# Nanobody designs against a STAS/SEC14 domain-containing protein

The target is a STAS/SEC14 domain-containing protein from unclassified Betaproteobacteria.

Target sequence: MSSAYDLVVEDGFIRVIYRGPQDFETTNNSIADAARLAKQAGVTSVLFDFTFADPKGYFAETVRHAERASALGMPLEFRIAFYSPSQFDAVDFMETVARNRGYTARAFSREEDAVKWLTGPA

Starting nanobody, numbered sequentially along the chain: EVQLVESGGGLVQPGGSLRLSCVGSGRISDINNAGWYRQAPGQEPEFLARIFDSGRTIYADSVKGRFTISRDLAKSTVYLQMDYLKPEDTAVYYCNAYDKRAGSEAWGQGTQVTVSS

Folding the sequences together gives this model.
């Protein structure tokens, strides 16, 4: 399969599952789509799941080059989790970049930790 | 390298059930984080279900309550139990799993499920 992502509405957050090789267009679209679906579902939490994809820095570069949070389509009040079971350094870098842009963001190497953080008390 | 083989597809009447199997070779830890997708002709692949290393499961809304993902780690097998099947469930069903060494997904060849009277 080519570069793609799946959106899953979970209890209290949106999961974005990346598949295949990544690029900037897919990354931009996935962020915008996740924010739109989150609004429709009445949630403000998103989990970016890189289990099936090599991030290659596209997500961090997309966030870094955005002029402001509104250009990404995701409001700053969102809680953002980045998860990879095998590439923690990549998602840790994504956390750093997102936090520098003003997001509440955290990286995880275990799926259950990410879900607990997204669905736990503020 | 993980090799995945689906089986259990076939023809079934509406309201019937099927159990799909996905047998993985290679390191067993790669099958622990596995999922199921389906693709009907002319359509994009649709996410159905996923099981995580912890045993936690998630489902697409379209199949929640009707499909159940499970696994048998000793057999390196992931299952999809499909109940209350409808004609719109007709598709080729694929499993995928994470190949930790390659840092990417592995896919099976697919198994046909046809729901028709």
């Amino acid at each position: 399969m080519s570069s793609a992502y799946d959106l899953v509405v979970e209890d209290g957050f949106i999961r974005v599952i990346y598949r295949g090789p990544q690029d900037f267009e897919t990354t931009n679209n996935s962020i915008a789509d996740a924010a739109r679906l989150a609004k429709q579902a009445g949630v403000t939490s998103v989990l970016f799941d890189f289990t099936f994809a090599d991030p290659k820095g596209y997500f961090a570069e997309t966030v870094r080059h955005a002029e402001r949070a509104s250009a990404l389509g995701m409001p700053l009040e969102f809680r953002i989790a980045f998860y990879s079971p095998s590439q923690f350094d990549a998602v840790d870098f994504m956390e750093t970049v997102a936090r520098n842009r003003g997001y509440t963001a955290r990286a995880f190497s275990r799926e259950e930790d990410a879900v607990k953080w997204l669905t736990g008390p503020a | 390298e993980v090799q995945l083989v689906e089986s259990g597809g076939g023809l079934v009447q509406p309201g019937g059930s099927l159990r799909l199997s996905c047998v993985g070779s290679g390191r067993i830890s790669d099958i622990n984080n596995a999922g199921w997708y389906r693709q009907a002709p002319g359509q994009e692949p649709e996410f159905l279900a996923r099981i995580f290393d912890s045993g936690r499961t998630i489902y697409a809304d379209s199949v929640k309550g009707r499909f159940t993902i499970s696994r048998d780690l000793a057999k390196s097998t992931v299952y999809l139990q499909m109940d209350y099947l409808k004609p719109e469930d007709t598709a080729v069903y694929y499993c995928n799993a994470y190949d930790k060494r390659a840092g990417s997904e592995a896919w099976g060849q697919g198994t046909q499920v046809t729901v028709s009277s």

All structures and binding outcomes here were computed, not measured.

## CDR2 and CDR3

Phe52Ile + Arg56Ile gave a large predicted loss against the starting nanobody, and the complex could not be placed reliably. In the binder's CDR2, Phe52 had rested against target Arg15 and Glu111, while Arg56 formed salt bridges with target Glu10 and Glu111. Isoleucine offers neither a ring nor a charge, so either mutation could have been responsible.

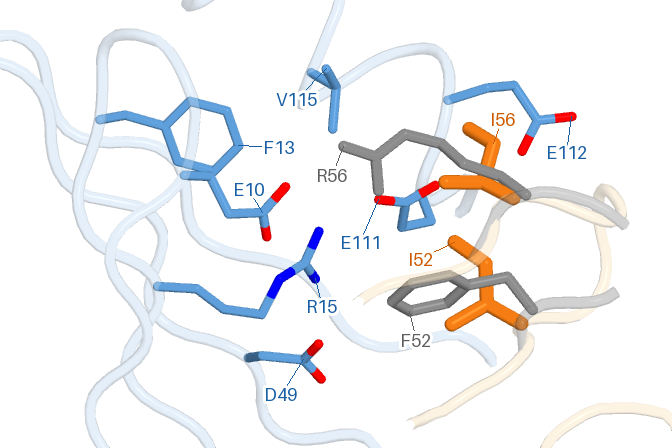
Phe52Ile + Arg56Ile overlaid on the earlier pose near target Glu10, Arg15 and Glu111, with old side chains gray, new ones orange and target residues blue. Here and below, any dashes link polar atoms that lie close in one sampled model; the text goes by what most predictions agree on, which may be fewer bonds.

Tyr98Trp + Ser104Gln, in CDR3, left predicted binding about unchanged, so the starting nanobody remained the current lead. Tryptophan kept tyrosine's contacts with target Thr51, Phe52 and Ser86 but dropped the hydrogen bond to Ser86, suggesting that this bond was dispensable. Neither residue at binder position 104 engaged the target consistently.

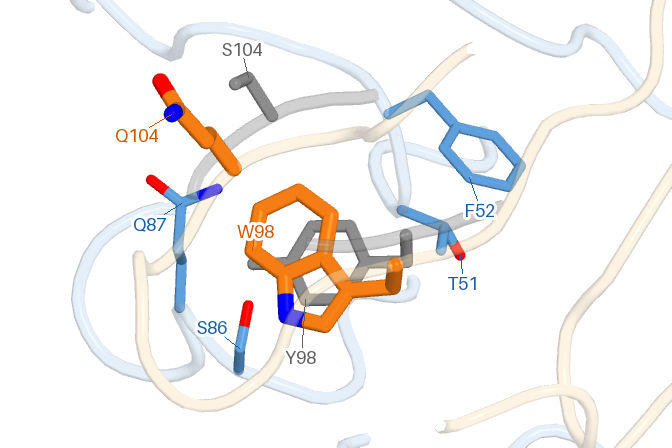
Tyr98Trp + Ser104Gln with target Thr51, Phe52, Ser86 and Gln87.

Gly103Arg also made no real predicted difference and was set aside. The CDR3 glycine had only grazed target Ala53 and Gln87, and arginine found no lasting partner.

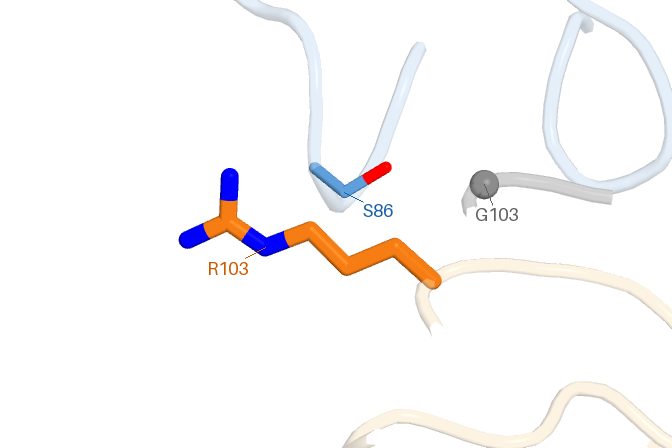
Gly103Arg near target Ser86.

With Arg56Leu came a large predicted loss. No dependable binding mode remained. Leucine might suit target Val115, which the arginine had touched, but it cannot pair with Glu10 or Glu111. This single mutation suggested that those salt bridges outweighed any repulsion from nearby target Arg15.

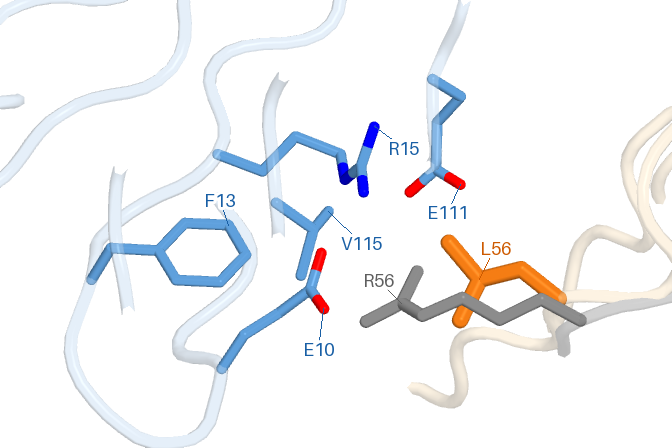
Arg56Leu overlaid on the earlier pose near target Glu10, Arg15, Glu111 and Val115.

Gly103Thr + Ser104Val produced a large predicted loss and left the binding mode uncertain. Both original residues had contributed little contact, so contacts do not explain this. Threonine and valine branch close to the backbone and may have restricted the shape of CDR3.

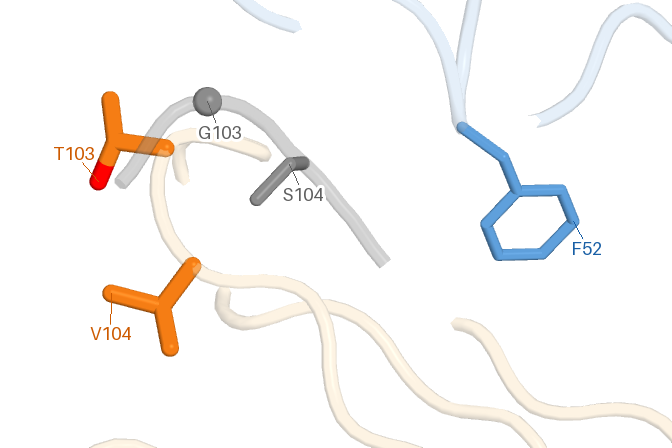
Gly103Thr + Ser104Val overlaid on the earlier pose near target Phe52.

## CDR1 and the target's loops

For Asn33Leu + Gly103Tyr, the result was a large predicted loss. The model could not settle on a complex. Asn33, in the binder's CDR1, had lightly brushed target Thr51, Phe52 and Tyr83, where leucine would offer no polar group. Binder position 103 had already tolerated arginine, so size alone was an unlikely problem there, but neither mutation was isolated.

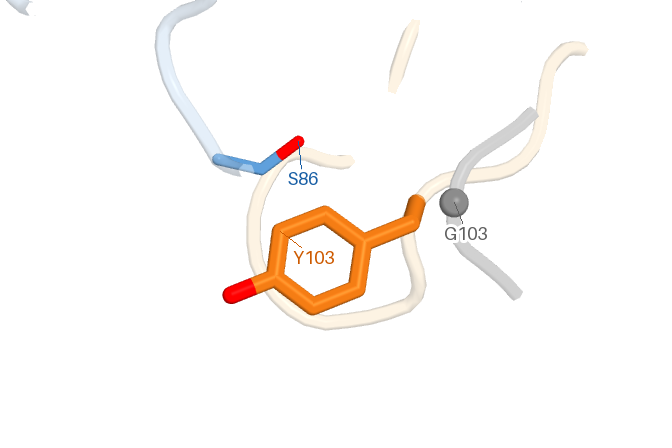
Gly103Tyr near target Ser86.

Arg56Gln + Tyr98Lys led to a large predicted loss, again without a trustworthy pose. Glutamine is polar but neutral, so it could not reproduce the salt bridges to target Glu10 and Glu111. Lysine removed the ring that had lain against target Thr51 and Phe52. Either change may have sufficed.

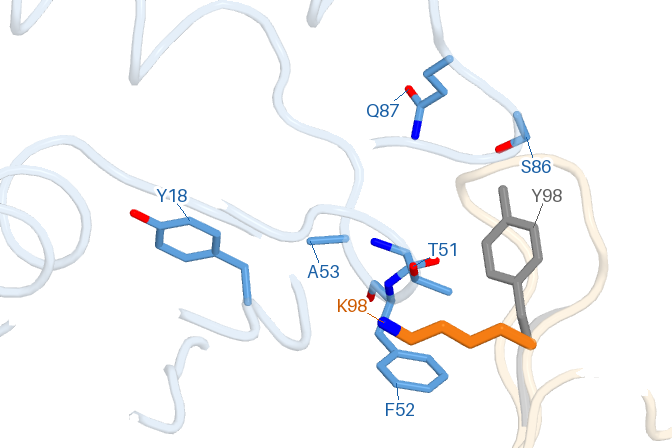
Tyr98Lys overlaid on the earlier pose near target Thr51, Phe52 and Ser86.

Ile31Val + Ser104Arg brought a predicted gain and became the current lead. Neither binder position, in CDR1 and CDR3 respectively, held a stable contact with the target before or after. The contacts therefore offer no explanation, and neither mutation can take the credit alone.

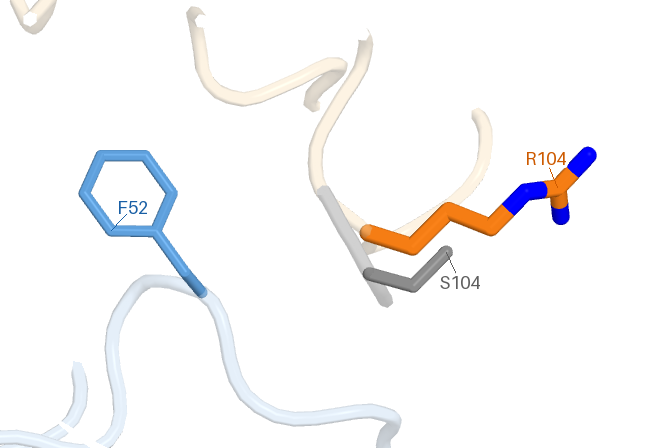
Ser104Arg near target Phe52.

Tyr98His added a further predicted gain and was carried forward. In the current lead, tyrosine had leaned on target Thr51 and Phe52. Histidine touched Thr51 and Pro85 and hydrogen-bonded to Ser86 and the Thr51 backbone. New hydrogen bonds also joined binder Asn33 to target Tyr83, and the binder's Gly103 backbone to target Gln87. The smaller ring, with its polar nitrogens, probably let the loops fit together more closely.

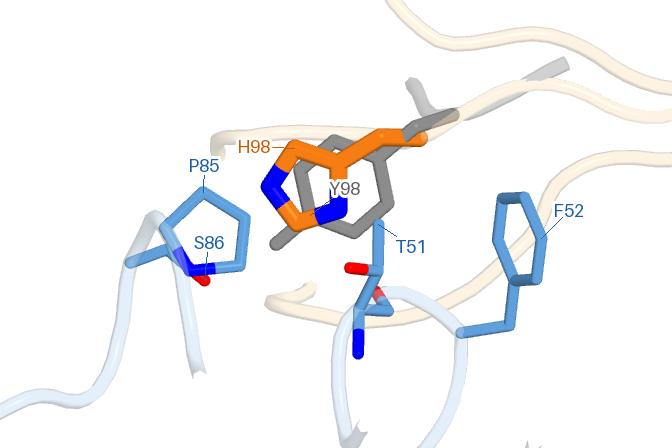
Tyr98His with target Thr51, Phe52, Pro85 and Ser86.

Ile28Thr + Asn33Ile registered a predicted loss against this new lead. Binder position 28, in CDR1, had no persistent contact either way. Ile33 traded the hydrogen bond to target Tyr83 for nonpolar contact with Thr51 and Pro85, apparently a poor exchange. The binder's framework Tyr37 also stopped resting against target Asp6.

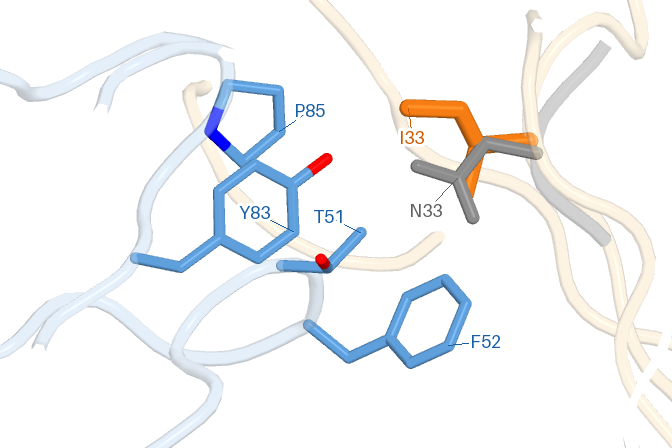
Asn33Ile with target Thr51, Phe52, Tyr83 and Pro85.

## Around target Thr51 and Phe52

Glu105Ile caused a large predicted loss. The modelled complex became unreliable. Glu105, in CDR3, had lain against target Phe52, with a hydrogen bond between their backbones. Isoleucine retains those backbone groups, so the cause may have been indirect, such as an altered loop shape or the missing negative charge.

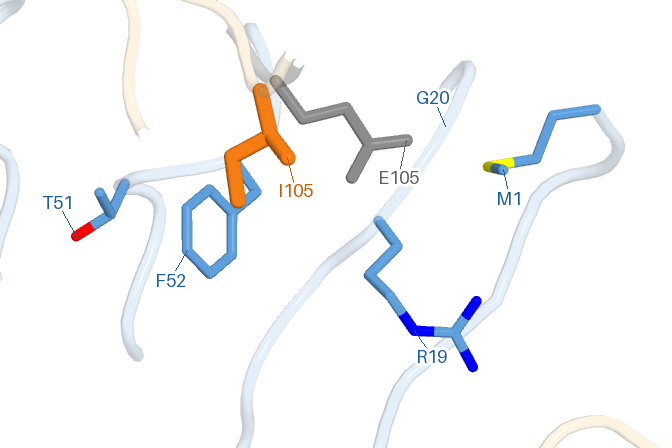
Glu105Ile overlaid on the earlier pose near target Arg19, Thr51 and Phe52.

The prediction for Asn33Ile + Lys100Asn was a large loss. Ile33 again met target Thr51 and Pro85 in place of bonding to Tyr83, and binder Tyr37 again lost its packing with target Asp6. At CDR3 position 100, both lysine and asparagine only skimmed target Ser86, making position 33 the likelier cause.

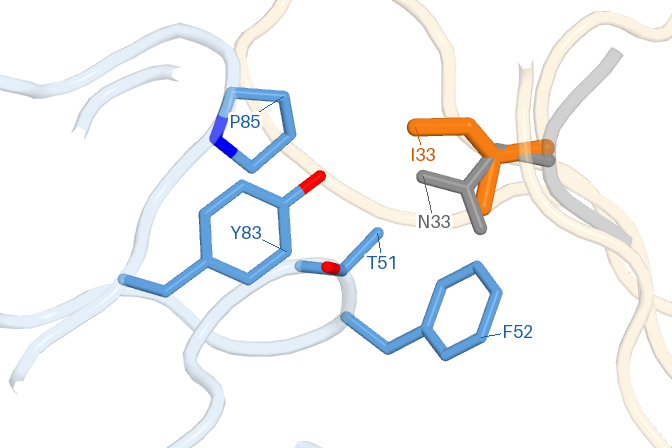
Asn33Ile beside target Thr51, Phe52, Tyr83 and Pro85.

His98Met + Glu105Thr yielded a large predicted loss and no credible docking arrangement. Methionine could not replace histidine's hydrogen bonds to target Thr51 and Ser86. Threonine removed the long, acidic side chain beside target Phe52, as isoleucine had. Their separate effects remained unknown.

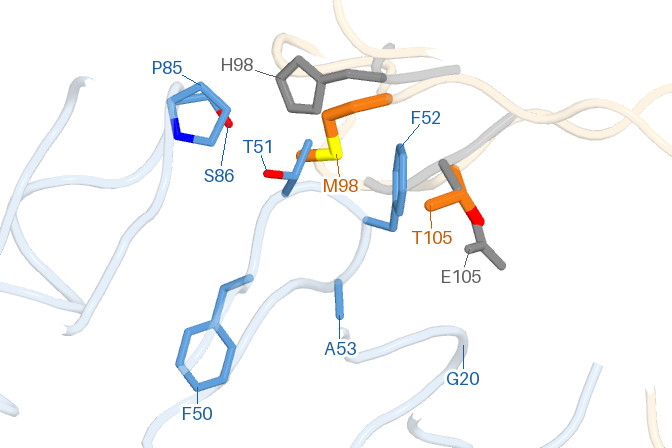
His98Met + Glu105Thr overlaid on the earlier pose near target Thr51, Phe52, Pro85 and Ser86.

## The surface around target Arg15 and Tyr83

From Asn33Trp + Phe52Tyr came a large predicted loss. The binder's placement was unresolved. Tryptophan put a bulky ring where a small amide had bonded to target Tyr83, while tyrosine added a hydroxyl to the ring beside target Arg15 and Glu111. Crowding at position 33 was plausible, though this pair could not establish it.

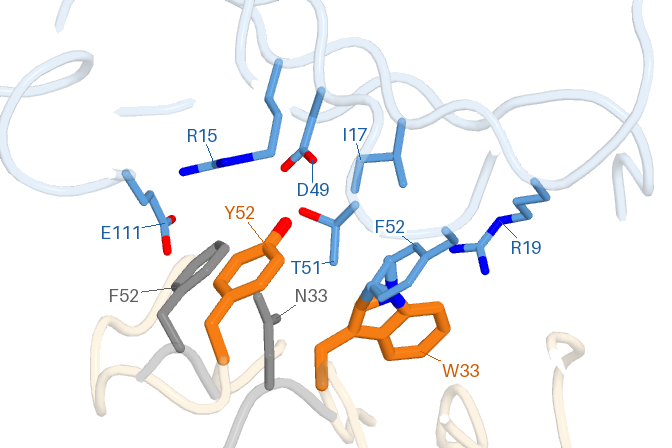
Asn33Trp + Phe52Tyr near target Arg15, Asp49, Thr51 and Glu111.

Phe52His + Ile58Leu, both in CDR2, resulted in a large predicted loss. Histidine kept the contact with target Glu111 and hydrogen-bonded to Arg15, but lost phenylalanine's packing against that arginine. Leu58 also left Arg15, touching target Val8 and Glu10 instead. Meanwhile, binder Asn33 exchanged its bond to target Tyr83 for contact with Thr51. The new hydrogen bond apparently could not offset these changes.

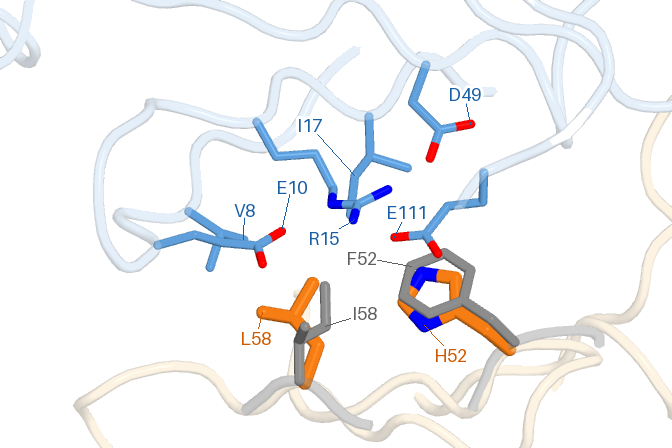
Phe52His + Ile58Leu with target Val8, Glu10, Arg15 and Glu111.

Asn33Ile alone showed a large predicted loss. Once more, contact with target Thr51 and Pro85 replaced the hydrogen bond to Tyr83. This mutation was thus sufficient to harm the prediction, supporting a preference for a small polar partner beside that tyrosine.

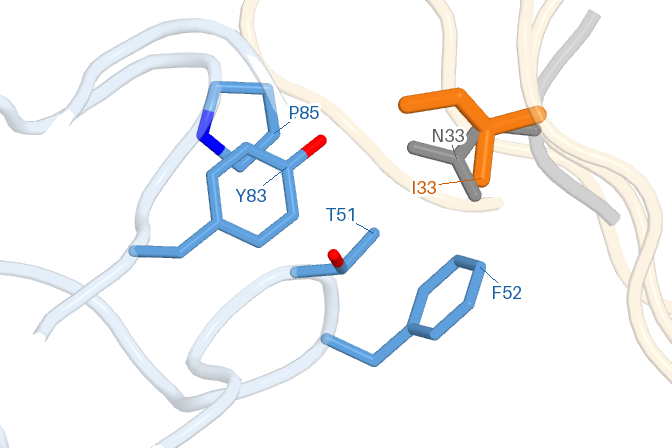
Asn33Ile near target Thr51, Phe52, Tyr83 and Pro85.

Glu105Trp came out as a large predicted loss. An aromatic ring might seem a good partner for target Phe52, but no convincing complex emerged to replace glutamate's contacts there. All the replacements tried at position 105 differed in shape but removed the charge, which may have mattered near target Arg19.

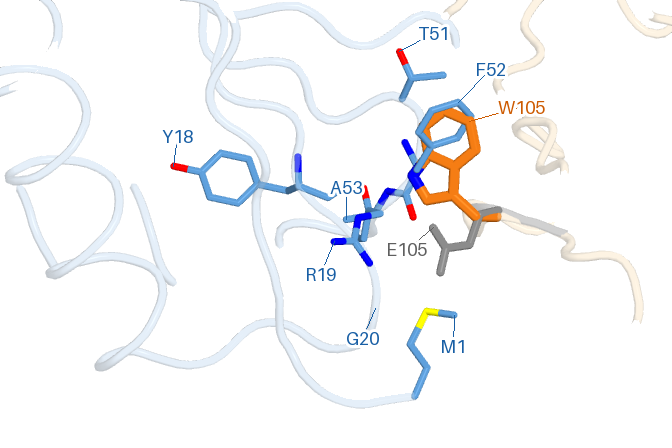
Glu105Trp overlaid on the earlier pose near target Met1, Arg19 and Phe52.

Phe52Tyr + Gly103Arg delivered a predicted gain and became the current lead. Tyr52 preserved the ring's contacts with target Arg15 and Glu111, reached Tyr83, and added hydrogen bonds to Arg15 and Asp49. Arg103 lay against target Ser86 and Gln87, replacing glycine's backbone bond to Gln87. Binder Ser54 and Arg56 gained contacts with target Glu112 and Val115, respectively, and binder Arg50 no longer sat close to the like-charged Arg15. Neither mutation was tested alone on this lead, so they share the credit. Tyrosine's fit here also pointed to Asn33Trp as the problem in their earlier pairing.

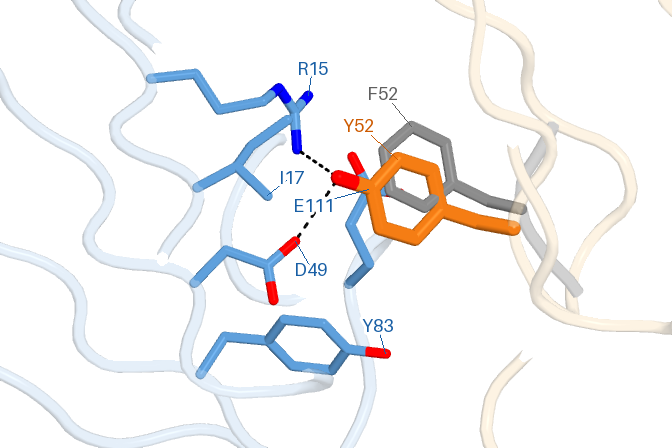
Phe52Tyr with target Arg15, Ile17, Asp49, Tyr83 and Glu111.

## What the target wants from a binder

The best design overall carried Ile31Val + Phe52Tyr + Tyr98His + Gly103Arg + Ser104Arg. It showed a large predicted gain over the start, with a confidently modelled interface.

Final sequence: EVQLVESGGGLVQPGGSLRLSCVGSGRISDVNNAGWYRQAPGQEPEFLARIYDSGRTIYADSVKGRFTISRDLAKSTVYLQMDYLKPEDTAVYYCNAHDKRARREAWGQGTQVTVSS

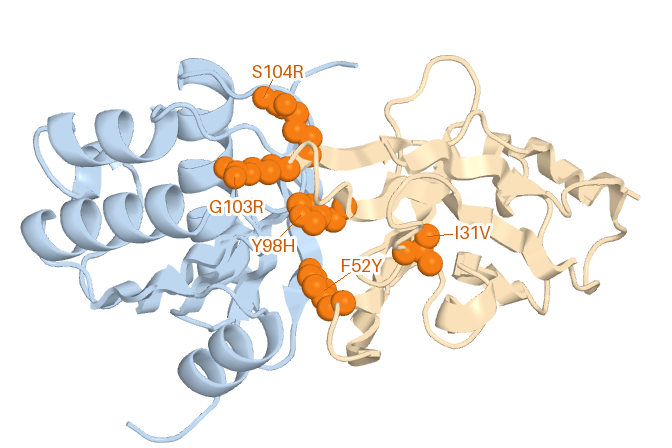
The whole final complex, with the target pale blue, the binder pale orange and side chains that differ from the start as orange spheres.

The predictions favored charged and polar partners at specific sites. In CDR2, these were a positive Arg56 for target Glu10 and Glu111, and a hydroxyl-bearing ring at position 52 for target Arg15 and Asp49, with Ile58 alongside. The target's loops were best matched by a small amide at binder position 33 for Tyr83, histidine at 98 for Thr51 and Ser86, and glutamate at 105 beside Phe52. Arginines at binder positions 103 and 104 appeared in improved designs, but their individual value remained uncertain.

Other binder contacts were never varied. Arg50 paired with target Asp49 and Thr51, Asn96 touched target Phe52, and the framework aromatics Tyr37, Phe47 and Trp107 together covered target Met1, Asp6, Val8, Ile17 and Arg19.

The predictions argued against removing the charge at binder position 56 or 105, placing hydrophobic residues at 33, or combining branched side chains at 103 and 104. Designs that swapped the ring at 52 or 98 for a nonaromatic side chain also fared poorly, although each carried a second mutation.